# Designing a minibinder against a Polaromonas monooxygenase

The target is an antibiotic biosynthesis monooxygenase from Polaromonas sp., possibly a single domain of it. The site spans a helix end, the following loop and neighbouring strands, including one near the C-terminus.

Target sequence: MIVSLKVKSEYLEEFLNSLNEVLDAMRLETTFVNTIACRSPDDPNSFLLFETWLNREHFMTTELKRAYRVPHEERLGYMLLEKRELAFWTPIRGDFSFGNGWMQGTPR

Starting binder, 75 residues: DERYDLTEEEIKELKALAKEYLEAGGGKSITIDFQDPRAQKLIELAQRFAIKNGILAPHGDFATNILLAYEYLSQ

The two are predicted to dock like this:
């Protein structure tokens, strides 16, 4: 799933804090796979989230309705310049390297 | 809490799948076909195991969860 957001300049800090709270909660779901949150280098108010979940239908019926999302969804109403865009894409292949930075939290 | 509990059979499956995928990448990478049910099972089992045992990667990388789960099970 790809999420595109355009944030009002005066709400950038509040948006990032609100987003991080949701990301910290949703990564504890059993069907959560991965999230990459990106900021546009050419438009610092534009964000793109690449979210991977194991099951689209379970995401739509269960994960989107989680209570921890409600405060964030309400804040989005006044933080965004326009309605966010959601596009569903099925990931097909991923390649993931365990470079030295990825091993920093665990002794070897 | 109980949603993260793995059975003995699930732990055995997690260890075997994690070994297979890690060895295929030479211990340095993982390649995932996200439409493969075996890969989906590995990802789900590693997620539950990492949360249950307090070894979830700080920044939510599922591939790191697989590596950490395998290292934990191999001690």
């Amino acid at each position: 799933m790809i999420v595109s957001l355009k944030v009002k300049s005066e709400y950038l800090e509040e948006f990032l804090n609100s987003l991080n709270e949701v990301l910290d909660a949703m990564r504890l779901e059993t069907t959560f796979v991965n999230t990459i949150a990106c900021r546009s280098p050419d438009d610092p108010n534009s964000f793109l989230l690449f979210e991977t979940w194991l099951n689209r239908e379970h995401f739509m019926t269960t994960e989107l309705k989680r209570a921890y999302r409600v405060p964030h969804e309400e804040r989005l109403g006044y933080m965004l310049l326009e309605k966010r865009e959601l596009a569903f894409w099925t990931p097909i292949r991923g390649d993931f390297s365990f470079g030295n930075g990825w091993m920093q939290g665990t002794p070897r | 809490d109980e949603r993260y509990d793995l059975t003995e059979e699930e732990i055995k499956e997690l260890k075997a799948l994690a070994k297979e995928y890690l060895e295929a990448g030479g211990g340095k990478s993982i390649t995932i076909d996200f439409q493969d049910p075996r890969a989906q099972k590995l990802i789900e089992l590693a997620q539950r195991f990492a949360i249950k045992n307090g070894i979830l990667a700080p920044h939510g990388d599922f591939a790191t969860n697989i590596l950490l789960a395998y290292e934990y099970l191999s001690q």

All structures and binding effects here are computed, not measured in a laboratory. Each trial makes substitutions in the binder and is compared with the parent, the best design so far.

## Trial 1

What do p.Ile43Met and p.Gln47Phe do in the binder's second helix?

Prediction: The pair is very harmful, leaving no reliable binding pose. In the parent, Ile43 rests against target Val33 and Leu54, while Gln47 hydrogen-bonds to the backbone of target Arg27 and Glu29. Phenylalanine cannot make those bonds, though either substitution could be responsible.

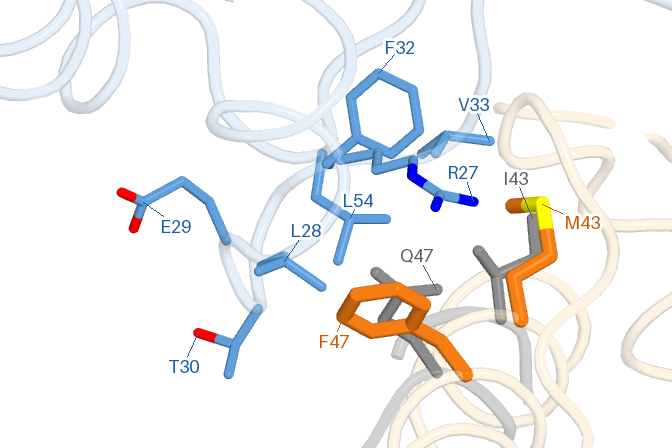
Substitutions p.Ile43Met and p.Gln47Phe near target Arg27, Glu29, Val33 and Leu54, with old side chains gray, new ones orange and target residues blue. In every panel, a dashed line is a polar contact in that particular model; some don't hold up in repeat predictions, and the text doesn't count them.

## Trial 2

How does p.Ser29Asp fare in the binder's first strand?

Prediction: It is harmless, but no improvement, so the parent stays. Serine and aspartate both merely graze target Phe96, Ser97 and Phe98, which probably leaves the new charge little to affect.

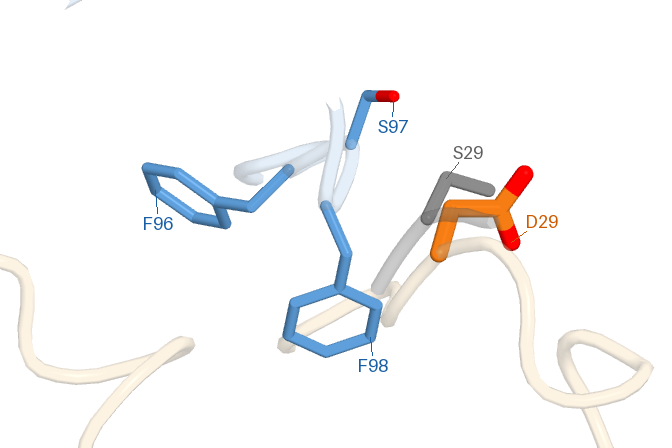
Substitution p.Ser29Asp beside target Phe96, Ser97 and Phe98.

## Trial 3

What follows from p.Lys28Leu, in the loop before that strand?

Prediction: The change is harmless and is not adopted. This position hydrogen-bonds to target Phe98 backbone to backbone, which leucine does just as lysine did.

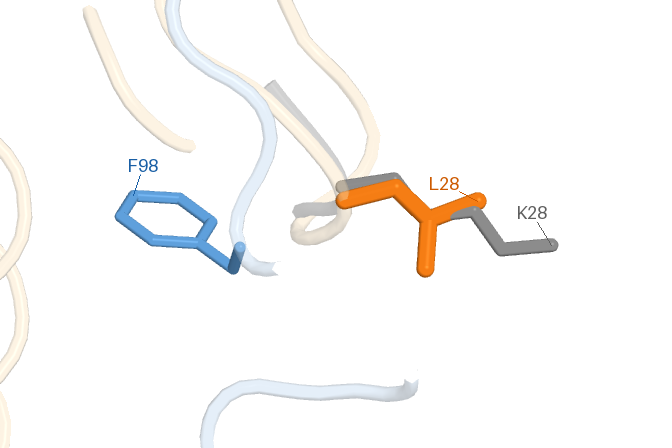
Substitution p.Lys28Leu beside target Phe98.

## Trial 4

What happens when p.Ser29Asn, p.Gln47Lys and p.Leu56Val come together?

Prediction: The combination is harmful. Asn29 gains a hydrogen bond to target Ser97, and Lys47 adds one to the backbone of target Phe32. However, the shorter Val56 loses leucine's contact with target Arg27, binder Ala57 stops bonding to that arginine, and binder Ile43 leaves target Leu54. These losses may outweigh the gains.

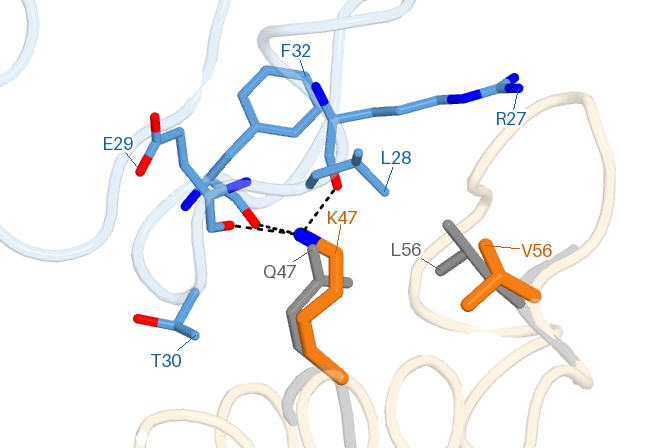
Substitutions p.Gln47Lys and p.Leu56Val near target Arg27, Glu29, Thr30 and Phe32.

## Trial 5

What is the effect of p.Phe62Ala in the binder's third helix?

Prediction: It is helpful, and this design becomes the parent. The phenylalanine lay against target Val33, Asn34 and Phe96. Alanine keeps only the Val33 contact but adds a backbone-to-backbone hydrogen bond there, and binder Phe34 now reaches Val33 too. Removing the ring plausibly lets the chains settle closer.

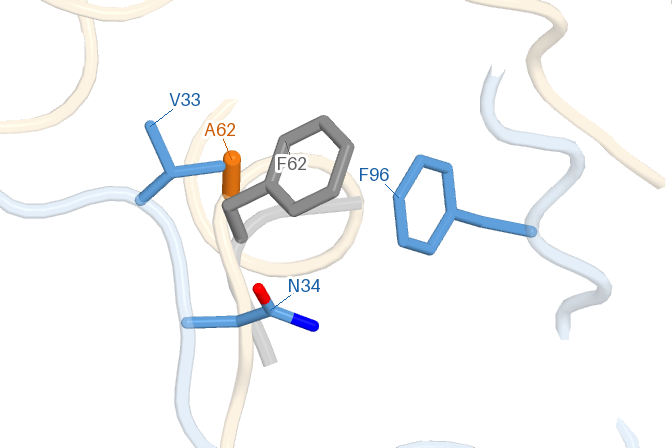
Substitution p.Phe62Ala near target Val33, Asn34 and Phe96.

## Trial 6

How does the design respond to p.Gln47Asn with p.His59Lys?

Prediction: Together they are helpful, and both pass into the new parent. The shorter amide at 47 moves its hydrogen bonds from the backbone of target Arg27 and Glu29 to that of Thr30 and Phe32. In a binder loop, Lys59 forms a salt bridge with target Asp24 that histidine lacked, despite lying near the positive Arg27. Either change could supply the benefit.

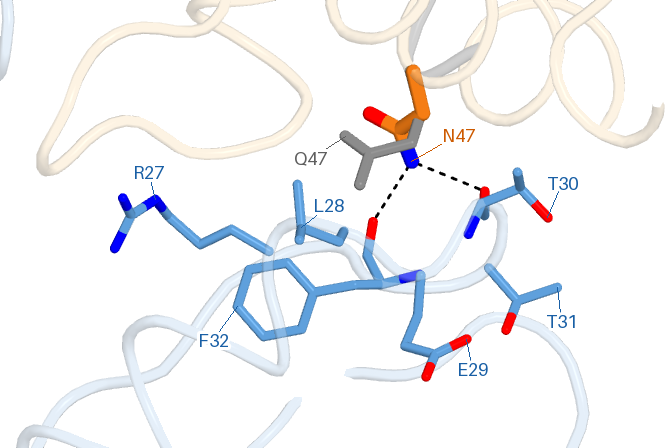
Substitution p.Gln47Asn along the target segment from Arg27 to Phe32.

## Trial 7

What does p.Lys28Leu do in the current parent?

Prediction: This time it is harmful. The backbone bond to target Phe98 persists, so the contacts offer no explanation. A substitution tolerated in one parent need not be tolerated in another.

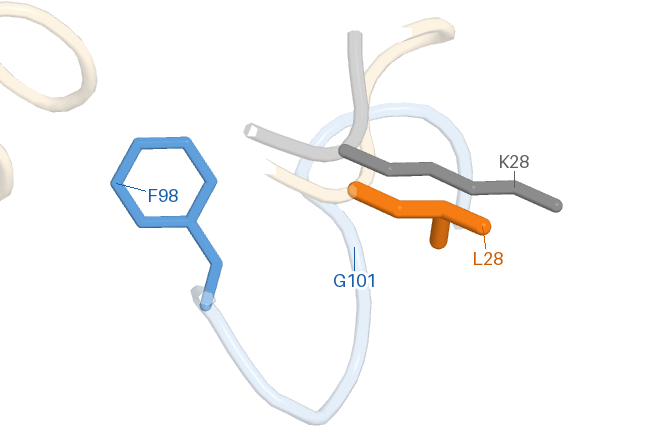
Substitution p.Lys28Leu near target Phe98 and Gly101.

## Trial 8

Where do p.Lys28Ile, p.Ile30Lys and p.Phe34Gln lead?

Prediction: They are severely harmful, and no dependable pose emerges. In the parent, Ile30 pairs with target Phe96 through the backbone and leans on Phe98. Phe34, in the loop after the binder's strand, nestles among target Val33, Thr52, Leu54, Pro91 to Gly94 and Phe96. Polar replacements probably suit these largely nonpolar contacts poorly, though no substitution is isolated.

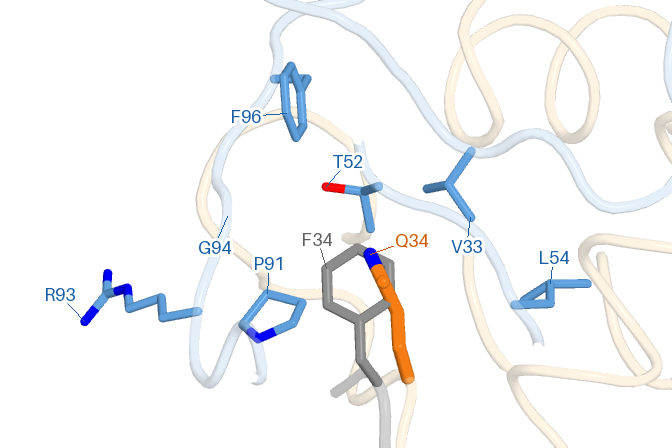
Substitution p.Phe34Gln among target Val33, Thr52, Leu54, Pro91, Arg93 and Phe96.

## Trial 9

What comes of p.Lys28Phe plus p.Gln35His?

Prediction: The result is strongly harmful. Phe28 retains the backbone bond to target Phe98, and His35 presses on target Ile92, which glutamine only brushed. Binder Phe34 loses contact with target Gly94, but such modest shifts hardly explain so large a decline.

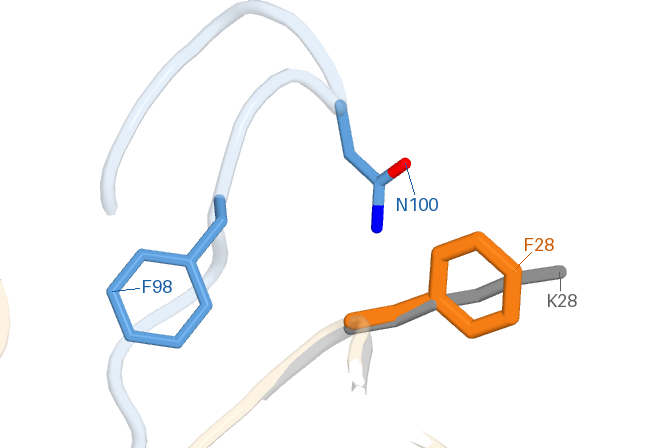
Substitution p.Lys28Phe near target Phe98 and Asn100.

## Trial 10

What if a binder loop receives p.Gly27Leu?

Prediction: This is harmless, and the parent is retained. Like glycine, leucine only skims target Phe98, so its bulk seems to go unused. Binder Ile30 gains packing against target Phe96 without evident benefit.

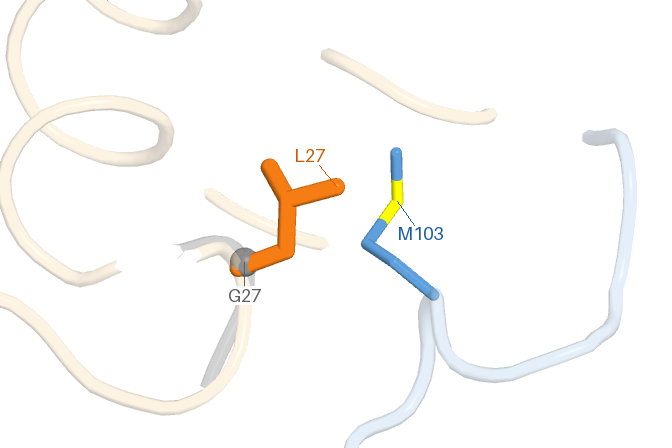
Substitution p.Gly27Leu with target Met103.

## Trial 11

How do p.Glu2Pro, p.Lys59Ser and p.Leu67Lys act together?

Prediction: The set is harmless and is not carried forward. Position 2 has no lasting target contact either way. Ser59 gives up the salt bridge to target Asp24, suggesting that it is dispensable. In the third helix, Lys67 lies against target Phe98 as leucine did, presumably using its hydrocarbon stem.

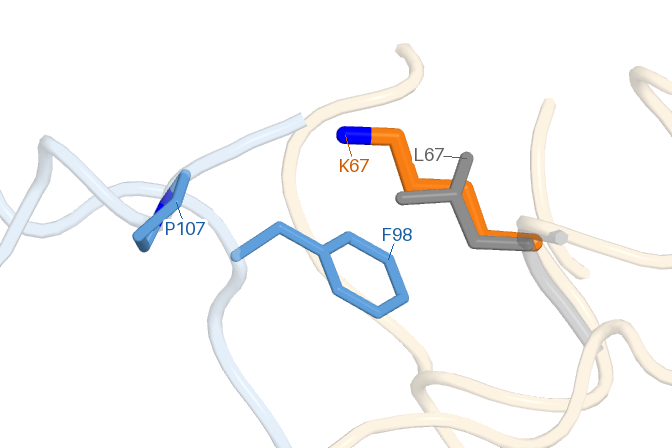
Substitution p.Leu67Lys near target Phe98 and Pro107.

## Trial 12

What is the outcome of p.Gly27Arg with p.Ile43Lys?

Prediction: The two are highly harmful, yielding no trustworthy pose. The parent's Gly27 hardly meets the target, whereas Ile43 covers target Val33 and Leu54. A charge on that hydrophobic patch is a likely cost, although the arginine may contribute.

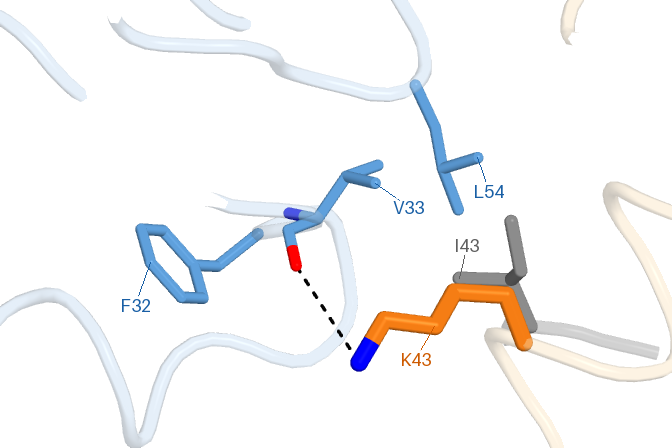
Substitution p.Ile43Lys near target Phe32, Val33 and Leu54.

## Trial 13

What does p.Gly60Trp do in the loop before the binder's third helix?

Prediction: On its own it is very harmful. Glycine lightly touched target Arg27 and Phe32. Tryptophan stacks against Arg27, while binder Lys59 loses its salt bridge to target Asp24. Since that bridge seemed dispensable in trial 11, crowding or the loss of glycine's backbone freedom is the likelier cause.

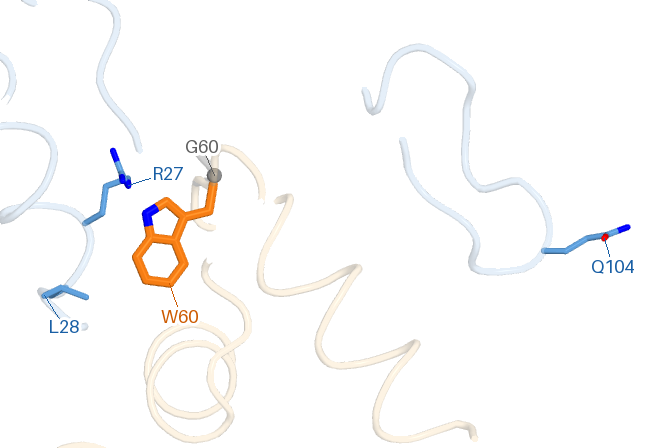
Substitution p.Gly60Trp near target Arg27, Leu28 and Gln104.

## Trial 14

How do p.Leu22Ile, p.Lys28Met and p.Phe34Glu affect the design?

Prediction: The effect is severely harmful, with no credible pose. In the parent, Leu22 of the first helix and Lys28 both contact target Phe98. Glutamate would put a charge where the Phe34 ring fits between target Val33 and Pro91, a plausible but untested explanation.

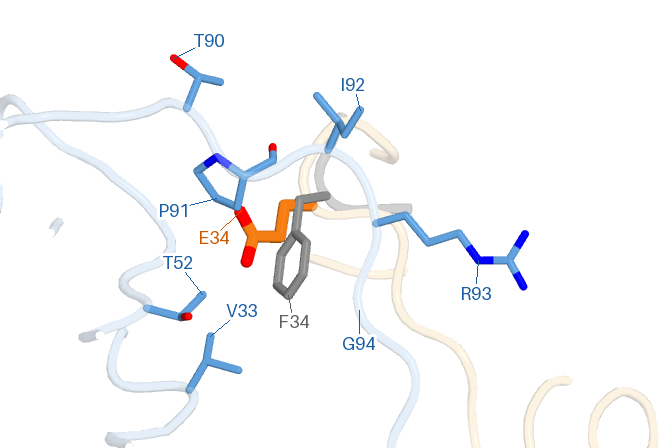
Substitution p.Phe34Glu, with the variant overlaid on the earlier design's pose, among target Val33, Thr52 and Thr90 to Gly94.

## Trial 15

What results from p.Phe34Leu and p.Ala62Gly?

Prediction: This pairing is strongly harmful. Leu34 keeps its backbone bond to target Ile92 and packs against Val33 and Pro91, but no longer against Thr52, Leu54, Arg93 or Phe96. Gly62 keeps its backbone bond to target Val33 yet loses alanine's packing there. Both removals probably leave the interface underfilled.

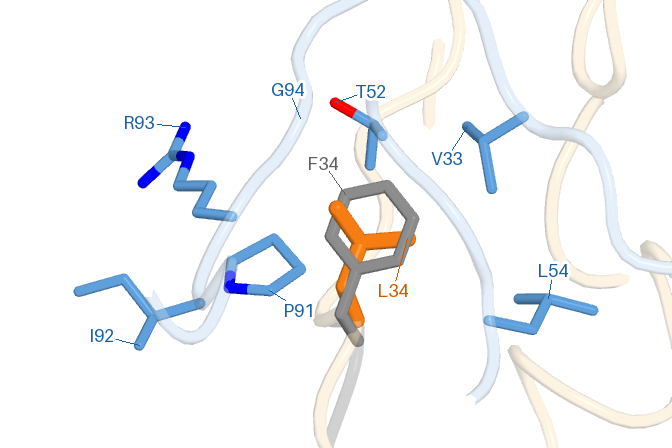
Substitution p.Phe34Leu among target Val33, Thr52, Leu54 and Pro91 to Gly94.

## Trial 16

What about p.Ile43Ser, p.Asn47Trp and p.Glu71Val?

Prediction: As a group they are very harmful, and no convincing pose is found. Serine offers target Val33 and Leu54 little hydrophobic surface, and tryptophan is unlikely to reproduce asparagine's bonds to the backbone of target Thr30 and Phe32. Either could matter more than Glu71, which had no stable target contact.

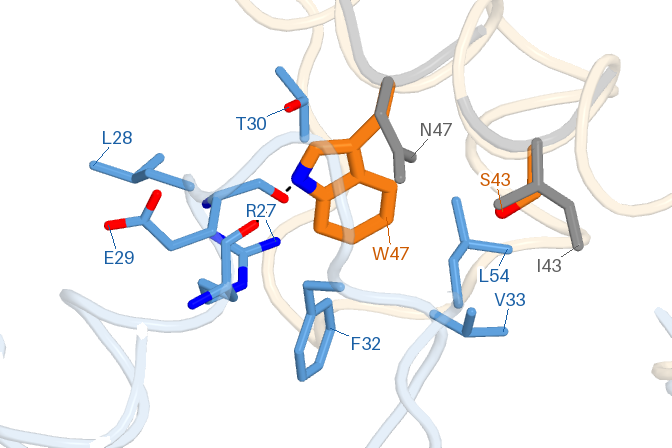
Substitutions p.Ile43Ser and p.Asn47Trp near target Thr30, Phe32, Val33 and Leu54.

## Trial 17

How does p.Asp33Asn combine with p.Pro58Val?

Prediction: The outcome is harmful. Strand position 33 still only brushes target Ile92, and the backbone at 58 still bonds to target Arg27. Binder Lys59 loses its salt bridge to target Asp24. Replacing proline might loosen this loop, but the contacts do not settle the cause.

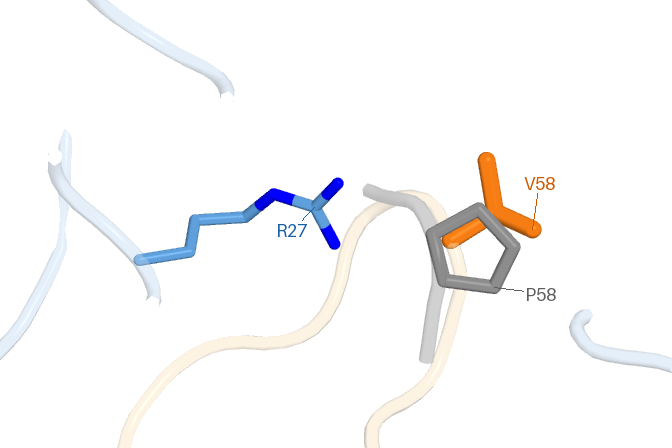
Substitution p.Pro58Val beside target Arg27.

## Trial 18

What follows from p.Lys28Met, p.Ile30Thr and p.Phe34Leu?

Prediction: These are highly harmful together. Met28 and Thr30 preserve the backbone bonds to target Phe98 and Phe96, and Thr30 touches both residues. Leu34 again loses much of phenylalanine's reach, including target Thr52 and Phe96. That echo of trial 15 suggests that hydrophobicity without the ring's size is insufficient.

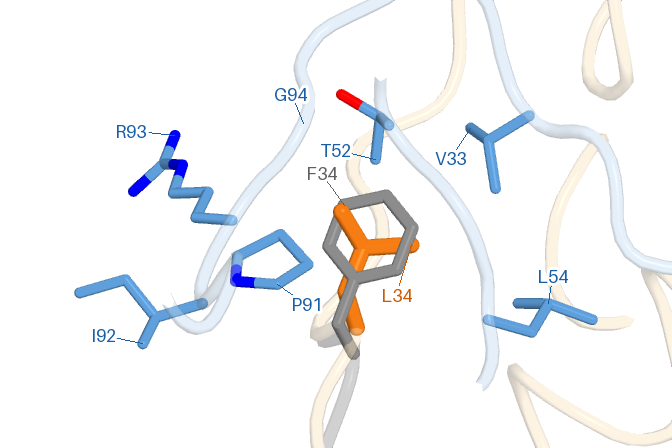
Substitution p.Phe34Leu near target Val33, Thr52, Leu54, Pro91 and Arg93.

## Trial 19

What do p.Gly25Arg, p.Asp61Asn and p.Leu67Lys bring?

Prediction: The combination is helpful and becomes the parent. Asn61 keeps aspartate's contact with target Asn34, and Lys67 keeps leucine's with target Phe98. In the first helix, Arg25 approaches the like-charged target Arg93 where glycine made no lasting contact, and binder Lys59 loses its salt bridge to target Asp24. These contacts do not account for the gain, and no single substitution can be credited.

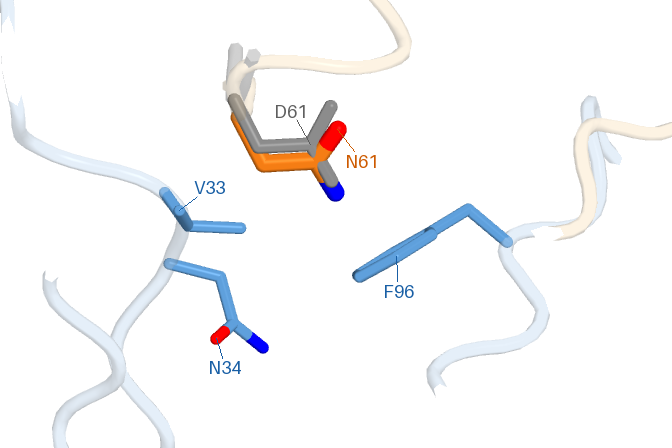
Substitution p.Asp61Asn near target Val33, Asn34 and Phe96.

## The resulting design

The best design, from trial 19, carries p.Gly25Arg, p.Gln47Asn, p.His59Lys, p.Asp61Asn, p.Phe62Ala and p.Leu67Lys. It is predicted to be far better than the start, with a confidently modelled interface.

Final sequence: DERYDLTEEEIKELKALAKEYLEARGGKSITIDFQDPRAQKLIELANRFAIKNGILAPKGNAATNIKLAYEYLSQ

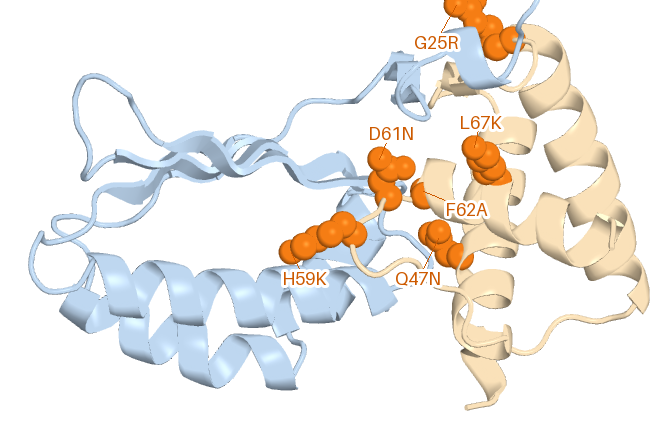
The whole final complex, with the target pale blue, the binder pale orange and side chains that differ from the start as orange spheres.

## What this target wants

The predictions favor a binder that pairs its backbone with the target strand region, through binder positions 28, 30, 32 and 34 against target Phe98, Phe96, Gly94 and Ile92. Binder Leu22, Ile30, Ile32, Ala63 and Lys67 supply hydrocarbon surface against target Phe96 and Phe98.

They also favor phenylalanine at binder position 34 and isoleucine at 43, both meeting target Val33. Every variant replacing either is predicted to be very harmful, although each also carries other substitutions. A compact amide at binder position 47 appears to suit the backbone of target Thr30 and Phe32, and a small alanine at 62 allows a backbone bond to target Val33. Near target Arg27, the favored binder loop keeps Leu56, Pro58 and Gly60, while its salt bridge to target Asp24 appears optional.

The predictions argue against charged or smaller side chains at binder positions 34 and 43, aromatic rings at 47, 60 and 62, and exchanging Lys28 for a hydrophobic residue in the improved designs.